Side-chain recognition between an antibody Fv and a PIN domain nuclease

The target is a bacterial PIN domain nuclease: MRILLDTHTFLWFIGGNPKLGNYARQVIENTENERLLSVVSLWEMSIKASIGKLRLNLTFPEILSKHIEGNAMKLLHIKPVHLDIVRSLPFHHKDPFDRLIIVQGQSENVLILSRDKVFDTYDKVQRIWEL

The starting Fv has a heavy chain (HC) and a light chain (LC), each numbered sequentially: VH: EVQLVESGGGLIQPGGSLRLSCAASGLDFDFDLMSWVRQAPGKGLEWVSVIDFDEDTYYADSVKGRFTISRDNSKNTLYLQMNSLRAEDTAVYYCARESHTDDSWGQGTLVTVSS VL: DIQMTQSPSSLSASVGDRVTITCQASQDIGEYLNWYQQKPGKAPKLLIYDANRLATGVPSRFSGSGSGTDFTFTISSLQPEDIATYYCQQTYDDPFTFGQGTRLEIK

Structure prediction before any mutation:
């Protein structure tokens, strides 16, 4: 499966957080799956760090090496087509990071691994979290 | 191997203040969910406070407004500032990493609040 | 807050007995449940996570089952070193609340 993690799912995975359920963890750990992380998630982390909502000792190059490459995840970049789609996306969310991740799921035709059931309100988005 | 070591416990009078520290090693502290759990003598475990990677904090109602959880990731250290201490705050205080994969508790530090 | 209710509050059993402890959540928590063992004078130790998965190094005589609101912890053949108090904890949402504990003694 091709799986796009949302930001919280990624952070819960690398932190060992119990809010990451058994099924979601098995999906991420299954090396037959293509595990994607959006660059939008790194941007969200950078914004949170700049306003004191995330305290990082690691630099972003170290995060990329240790947690993204170290887990054999692929980084999904923003394409201009994603930006065109997001400007007409229904406002079921107000969070700009989630909105762009949703659009990437739609545009790249990948499953989104997220606990947030609001993702289910969008057309052409397939969210998974538990069996 | 993850190790958590609490310090800062002791005897204090009601109304006093203490700051507990929890030194962590063997983990990536930046992304961890860290908590304080206490156990009064002869009683069960009581969750006290948690701090998430995004600095979101939660407190048990019994300590809200009096206790403050914080952390310094550059020192791999978790803190609990305890103000306006009461006799019912007497307990062993454990720091814990909330993880589904490992046993990640300290050995605890005793706080006794007594006249 | 999600309330966790354990049963029984205490029990006595003989070496070799099958021991069962139950935990009930006040709402559906899926499989977001841990079981801990606390021996006298020691910190709690994680035995079971995600309702049914053994933590590293935990003997196979320990097991967990259940989902939703009703959970069971089992020791298939009680050993002398299993004297402890056992706690469930939900990990579905903050605060990660504990059951009140079950004290286990050897007859």
């Amino acid at each position: 499966m091709r799986i796009l993690l949302d930001t919280h799912t990624f952070l819960w995975f690398i932190g060992g957080n119990p809010k990451l359920g058994n099924y979601a963890r098995q999906v991420i750990e299954n090396t037959e799956n293509e595990r994607l992380l959006s660059v939008v998630s790194l941007w969200e982390m950078s914004i949170k760090a700049s306003i004191g909502k995330l305290r990082l000792n690691l630099t972003f190059p170290e995060i990329l090496s240790k947690h993204i490459e170290g887990n054999a995840m692929k980084l999904l970049h923003i394409k201009p087509v994603h930006l065109d789609i997001v400007r007409s996306l229904p406002f079921h969310h107000k969070d700009p990071f989630d909105r762009l991740i949703i659009v990437q799921g739609q545009s790249e035709n990948v499953l989104i691994l997220s606990r947030d059931k609001v993702f289910d309100t969008y057309d052409k988005v397939q969210r998974i979290w538990e069996l | 191997e993850v190790q958590l070591v609490e310090s800062g416990g002791g005897l204090i009078q009601p109304g006093g203040s203490l700051r507990l520290s929890c030194a962590a090693s063997g983990l990536d502290f930046d992304f961890d969910l860290m908590s304080w759990v206490r156990q009064a003598p002869g009683k069960g475990l009581e969750w006290v406070s948690v701090i998430d990677f995004d600095e979101d904090t939660y407190y048990a109602d019994s300590v809200k407004g009096r206790f403050t959880i914080s952390r310094d990731n550059s020192k791999n250290t978790l803190y609990l500032q305890m103000n306006s201490l009461r006799a019912e705050d007497t307990a062993v205080y454990y720091c814990a990493r909330e993880s589904h994969t490992d046993d990640s508790w300290g050995q605890g530090t005793l706080v006794t609040v007594s006249s | 807050d999600i309330q966790m209710t354990q049963s029984p509050s205490s029990l006595s059993a003989s070496v070799g007995d099958r021991v069962t402890i139950t935990c009930q959540a006040s709402q559906d928590i899926g499989e977001y449940l841990n079981w801990y063992q606390q021996k006298p004078g020691k910190a709690p130790k994680l035995l079971i996570y995600d309702a049914n998965r053994l933590a590293t190094g935990v003997p196979s005589r320990f097991s967990g089952s259940g989902s939703g609101t009703d959970f069971t912890f089992t020791i298939s053949s009680l050993q002398p070193e299993d004297i402890a108090t056992y706690y469930c904890q939900q990990t579905y949402d903050d605060p990660f609340t504990f059951g009140q504990g079950t004290r286990l003694e050897i007859k």

Every structure and outcome here is a model's prediction rather than a laboratory measurement.

Per the model, HC His100Asn probably boosts affinity for the target. In the third HC loop, histidine hydrogen-bonds to the target's Arg25 and to the backbone of its Gly16 and Asn17, whereas the smaller asparagine only grazes this surface. The contacts do not explain the gain. This design becomes the template for further mutations.

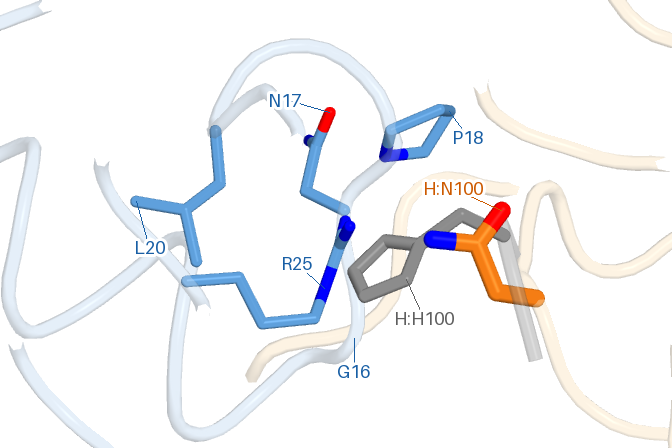
HC His100Asn near target Gly16, Asn17 and Arg25, with the old side chain gray, the new one orange and target residues blue. These views use one predicted model apiece and draw its polar contacts as dashes; the text counts only contacts that most of the models share.

The binder is altered by HC Phe31Ile + Phe53Tyr + Asn100Ala. Its predicted grip is greatly loosened, and no reliable complex emerges. In the template, HC Phe31 lies against target Leu11, Ile14, Met45, Leu56 and Ile63, and HC Phe53 against target Leu11, Trp12 and Leu54. Shrinking one side chain and adding a hydroxyl to the other may spoil this hydrophobic fit, though no mutation is isolated.

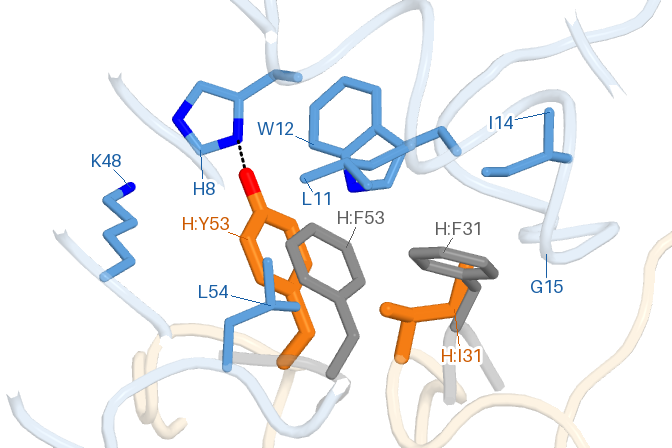
HC Phe31Ile + Phe53Tyr near target Leu11, Trp12 and Ile14.

HC Asp30Tyr + LC Arg53Phe likely makes the Fv a much looser binder than the template, with no dependable placement. HC Asp30 hydrogen-bonds to target Asn57 and the backbone of that loop, and LC Arg53 to target Asn22. Bulky rings probably cannot reproduce these bonds, but either mutation could be responsible.

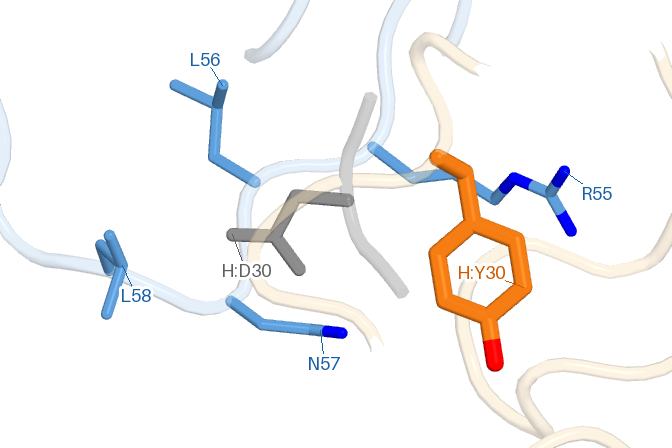
HC Asp30Tyr beside target Leu56, Asn57 and Leu58.

Introducing HC Asp28Ala + HC Asp52Ser + LC Asp94Arg sharply lowers predicted affinity and leaves the binding mode uncertain. The two HC aspartates make little contact in the template, but LC Asp94 forms a salt bridge with target Lys19. Reversing that charge plausibly turns attraction into repulsion.

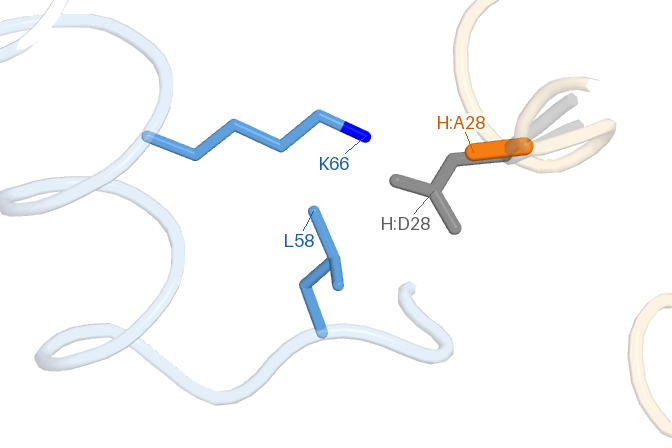
HC Asp28Ala, overlaid on the template's pose, near target Leu58 and Lys66.

With LC Arg53Tyr, modelled binding stays about level. Tyrosine rests against target Asn22 instead of hydrogen-bonding to it, and removes a positive charge from beside target Arg25. LC Asp50, however, loses its salt bridge to that arginine. The effects seem to cancel, and the template stands.

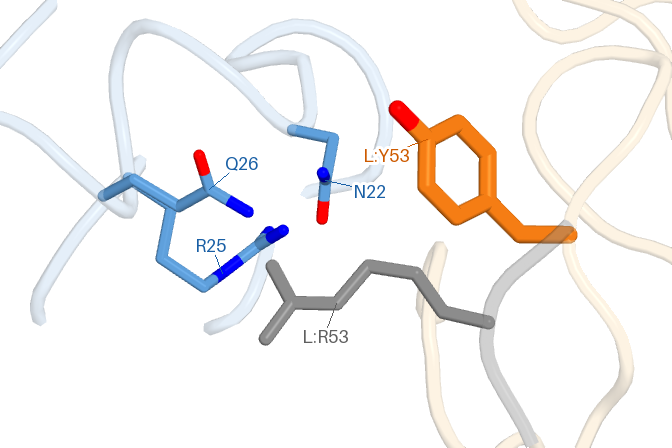
LC Arg53Tyr near target Asn22, Arg25 and Gln26.

Per the model, HC Arg97Asn + LC Arg53Tyr + LC Tyr92Leu probably lowers affinity greatly, giving no credible complex. In the template, HC Arg97 hydrogen-bonds to the backbone of target Gly15, and LC Tyr92 leans on target Arg115. Since LC Arg53Tyr alone is neutral, suspicion falls on the shortening of these two side chains, or on the combination.

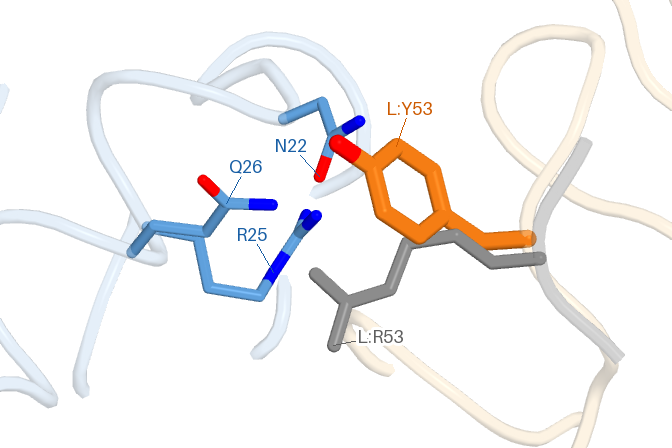
LC Arg53Tyr, overlaid on the template's pose, near target Asn22 and Arg25.

The binder is altered by HC Phe53Gly + LC Asp50Glu, and its predicted grip is loosened. Glycine gives up the ring's packing against target Leu11 and Trp12, likely leaving a hydrophobic surface uncovered. The longer glutamate reaches the backbone of target Asn22 but misses the salt bridge to target Arg25. Both losses may contribute.

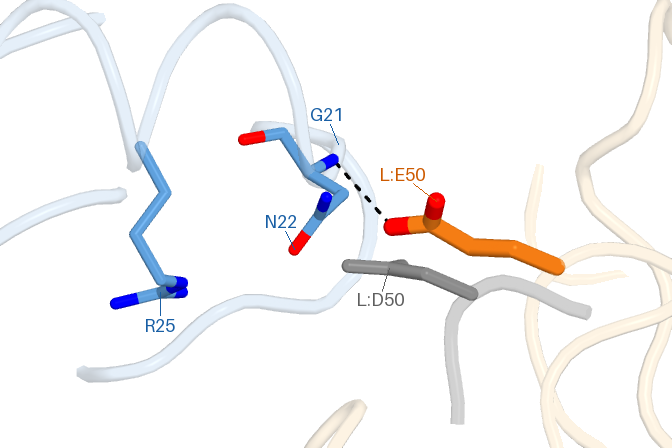
LC Asp50Glu near target Gly21, Asn22 and Arg25.

HC Phe53Leu + HC Glu55Tyr + LC Asp50His likely makes a far looser binder, one the model cannot place with confidence. The design removes the ring beside target Trp12 and the acids that pair with target Arg55 and Arg25, respectively. Their separate costs cannot be assigned.

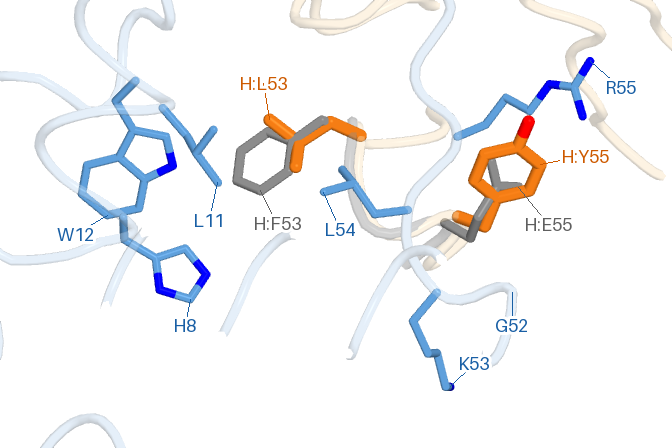
HC Phe53Leu + Glu55Tyr near target Trp12, Leu54 and Arg55.

Introducing HC Leu33Glu + Glu55Met greatly raises predicted affinity. Where leucine merely rests on target Asn17, glutamate hydrogen-bonds to it and forms a salt bridge with target Lys19, suiting this polar spot. Methionine surrenders the salt bridge to target Arg55 but still lies along that residue and Lys53, whose long hydrocarbon stems can accommodate a nonpolar partner. LC Asp93 also gains a salt bridge to target Arg115. Neither mutation is tested alone, and both enter the template.

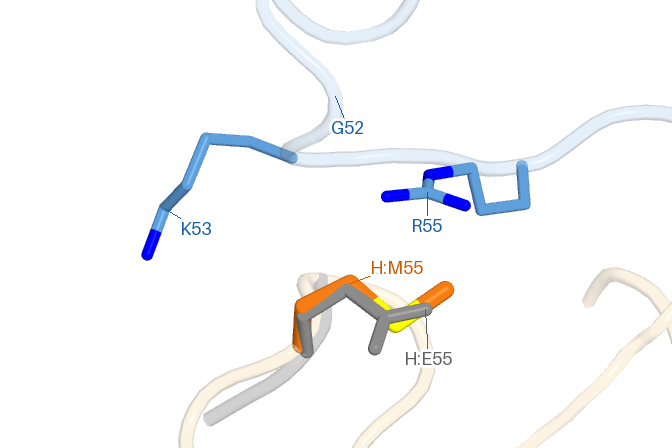
HC Glu55Met beside target Lys53 and Arg55.

With HC Ser99Ala + Asn100Thr, modelled binding goes down steeply. Alanine, like serine, only brushes target Gly16 and Pro18. Threonine keeps the packing on target Pro18, adds contact with Arg25 and makes a backbone hydrogen bond to Gly16. LC Arg53 comes near the like charge of target Arg25, but the contacts scarcely account for so large a loss.

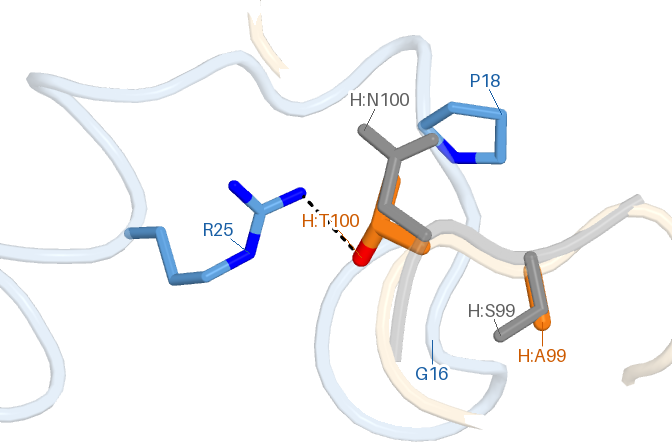
HC Ser99Ala + Asn100Thr near target Gly16, Pro18 and Arg25.

Per the model, HC Phe31Tyr + Ser99Gly probably lowers affinity by a wide margin. The Fv shifts on the target. Tyrosine hydrogen-bonds to target His8 and leaves Ile14, Met45, Leu56 and Ile63, while HC Asp30 loses its bonds to target Asn57. The hydroxyl may be unwelcome in the hydrophobic site, although glycine, which barely reaches target Pro18, could also unsettle the third HC loop.

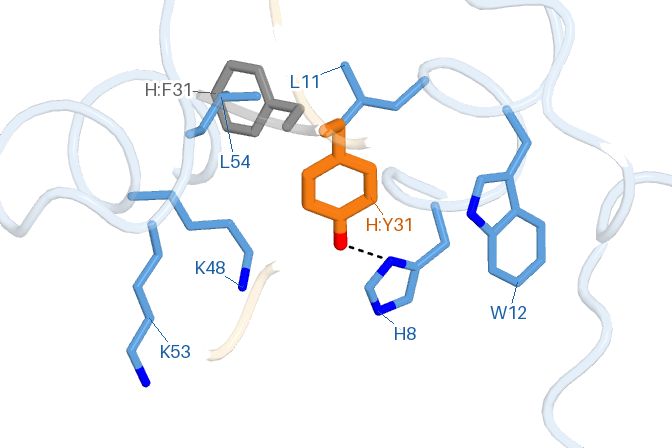
HC Phe31Tyr near target His8, Leu11 and Leu54, with the template overlaid on the new pose.

The binder is altered by LC Tyr32Leu + Asp50Tyr + Tyr92Gln. Its predicted grip is kept much as it was. Leucine loses hydrogen bonds to target Lys19 and Trp129, and glutamine keeps only a backbone bond to target Arg115. The new tyrosine replaces the salt bridge to target Arg25 with hydrogen bonds to it and to the Leu20 backbone, perhaps compensating. The template is retained.

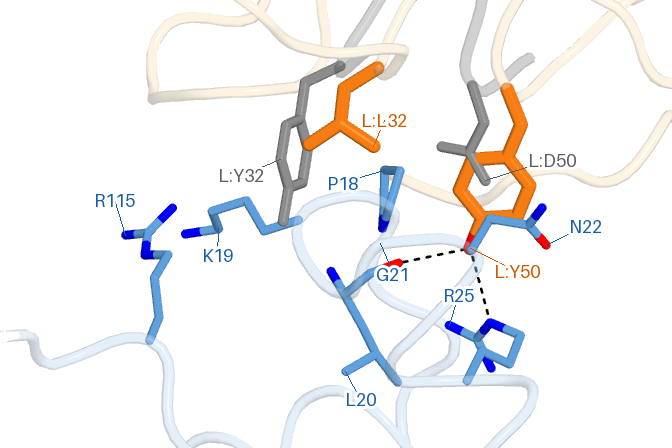
LC Tyr32Leu + Asp50Tyr near target Lys19, Leu20 and Arg25.

HC Asp32Gln + HC Glu98Phe + LC Asp93Leu likely makes a tighter binder. Glutamine packs against target Gly15, which aspartate hardly reaches, and HC Arg97 regains its bond to that glycine's backbone. Phenylalanine, like glutamate, only skims target Gly16 and Pro18, while leucine forfeits the salt bridge to target Arg115. Shedding poorly paired HC charges may help, but the credit cannot be divided. All three mutations join the template.

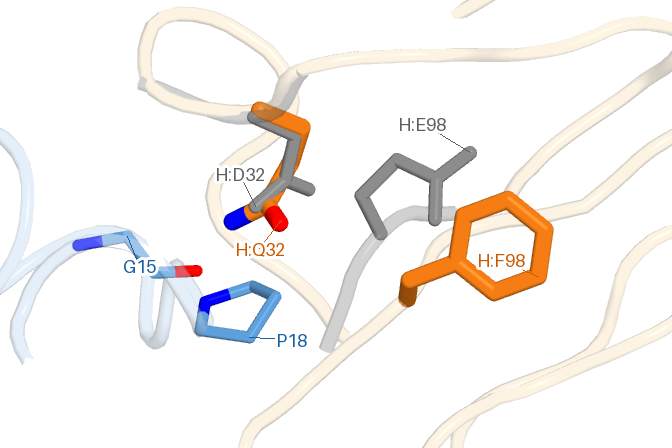
HC Asp32Gln + Glu98Phe near target Gly15 and Pro18.

Introducing HC Phe98Tyr + LC Asp50Ile + LC Tyr92Asp lowers predicted affinity. Tyrosine settles against target Pro18, and aspartate trades ring packing on target Arg115 for a salt bridge. Isoleucine, however, offers no polar partner to target Arg25, and HC Glu33 loses its hydrogen bond to target Asn17. These losses may outweigh the gains.

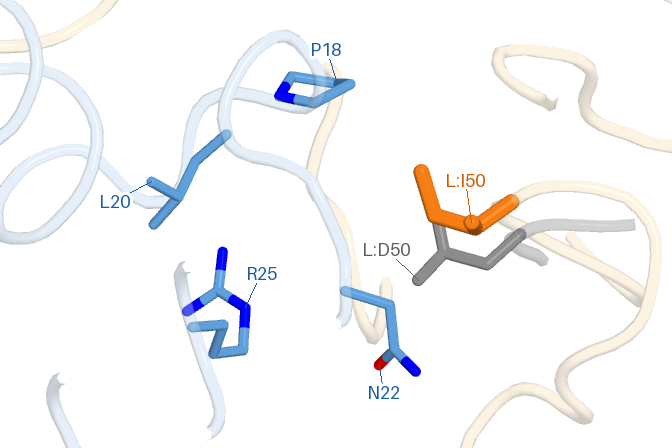
LC Asp50Ile near target Asn22 and Arg25.

With HC Glu33Gly + HC Asp54Glu + LC Phe96His, modelled binding drops sharply, and no trustworthy arrangement is found. HC Asp54 is marginal in the template, but HC Glu33 bonds to target Asn17 and Lys19, and LC Phe96 covers target Pro18 and Lys19. Removing the acid and making the ring polar probably undermines recognition of this segment from two sides.

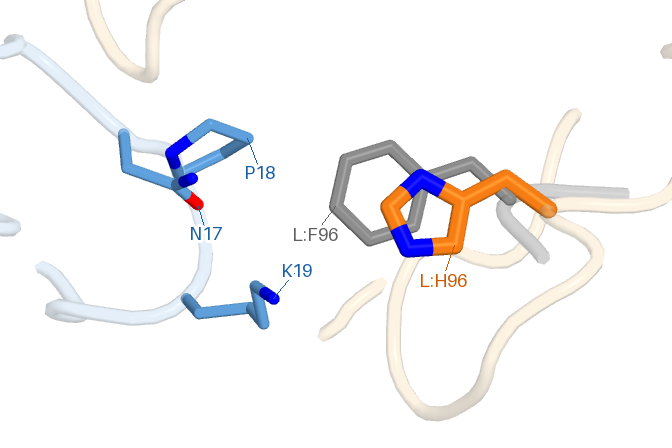
LC Phe96His, overlaid on the template's pose, near target Asn17, Pro18 and Lys19.

Per the model, LC Tyr92Asp alone probably leaves affinity about the same. The backbone bond to target Arg115 persists, a salt bridge replaces ring packing, and LC Tyr32 gains contact with that arginine. The exchange appears even, so the earlier loss more likely involves HC Phe98Tyr or LC Asp50Ile. The template is unchanged.

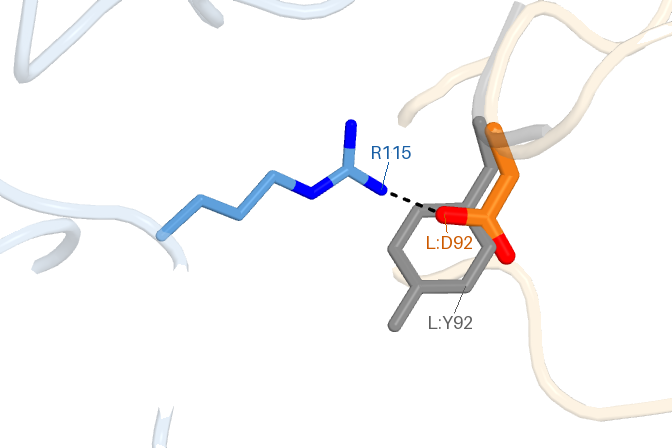
LC Tyr92Asp beside target Arg115.

The best design carries HC Asp32Gln + Leu33Glu + Glu55Met + Glu98Phe + His100Asn and LC Asp93Leu, and is predicted to bind far better than the starting Fv: VH: EVQLVESGGGLIQPGGSLRLSCAASGLDFDFQEMSWVRQAPGKGLEWVSVIDFDMDTYYADSVKGRFTISRDNSKNTLYLQMNSLRAEDTAVYYCARFSNTDDSWGQGTLVTVSS VL: DIQMTQSPSSLSASVGDRVTITCQASQDIGEYLNWYQQKPGKAPKLLIYDANRLATGVPSRFSGSGSGTDFTFTISSLQPEDIATYYCQQTYLDPFTFGQGTRLEIK

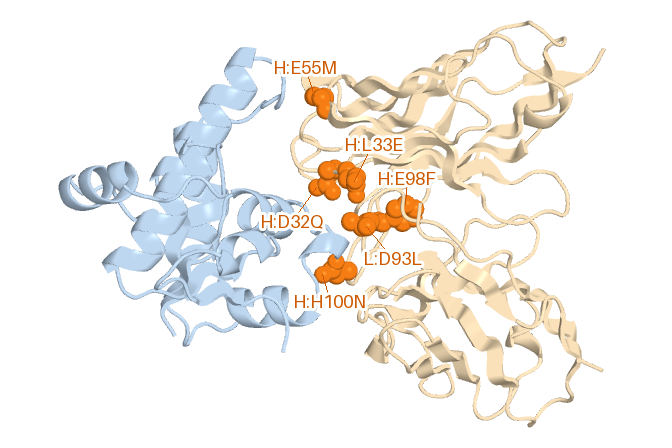
The final complex, with the target pale blue, the binder pale orange and the mutated side chains as orange spheres.

The predictions favor phenylalanines at HC 31 and 53, covering the hydrophobic patch around target Leu11, Trp12 and Ile14. Beside it, they favor HC Asp30 bonding to target Asn57 and a flexible nonpolar side chain, methionine, at HC 55. Target Lys19 is best met by acids, HC Glu33, HC Asp52 and LC Asp94, with LC Phe96 against the neighboring Pro18. Near target Gly15 and Gly16, the preferred set is HC Gln32, Arg97, Phe98, Ser99 and Asn100. Most of these preferences are inferred from grouped mutations.

LC 50 seems to need a side chain that bonds to target Arg25, while LC 53 accepts arginine or tyrosine and LC 92 accepts tyrosine or aspartate. The predictions argue against shrinking or hydroxylating the two HC phenylalanines, removing or reversing the acids around target Lys19, and replacing HC Ser99 with something smaller. They also caution against judging by contacts alone, since a favored design can give up a hydrogen bond or a salt bridge.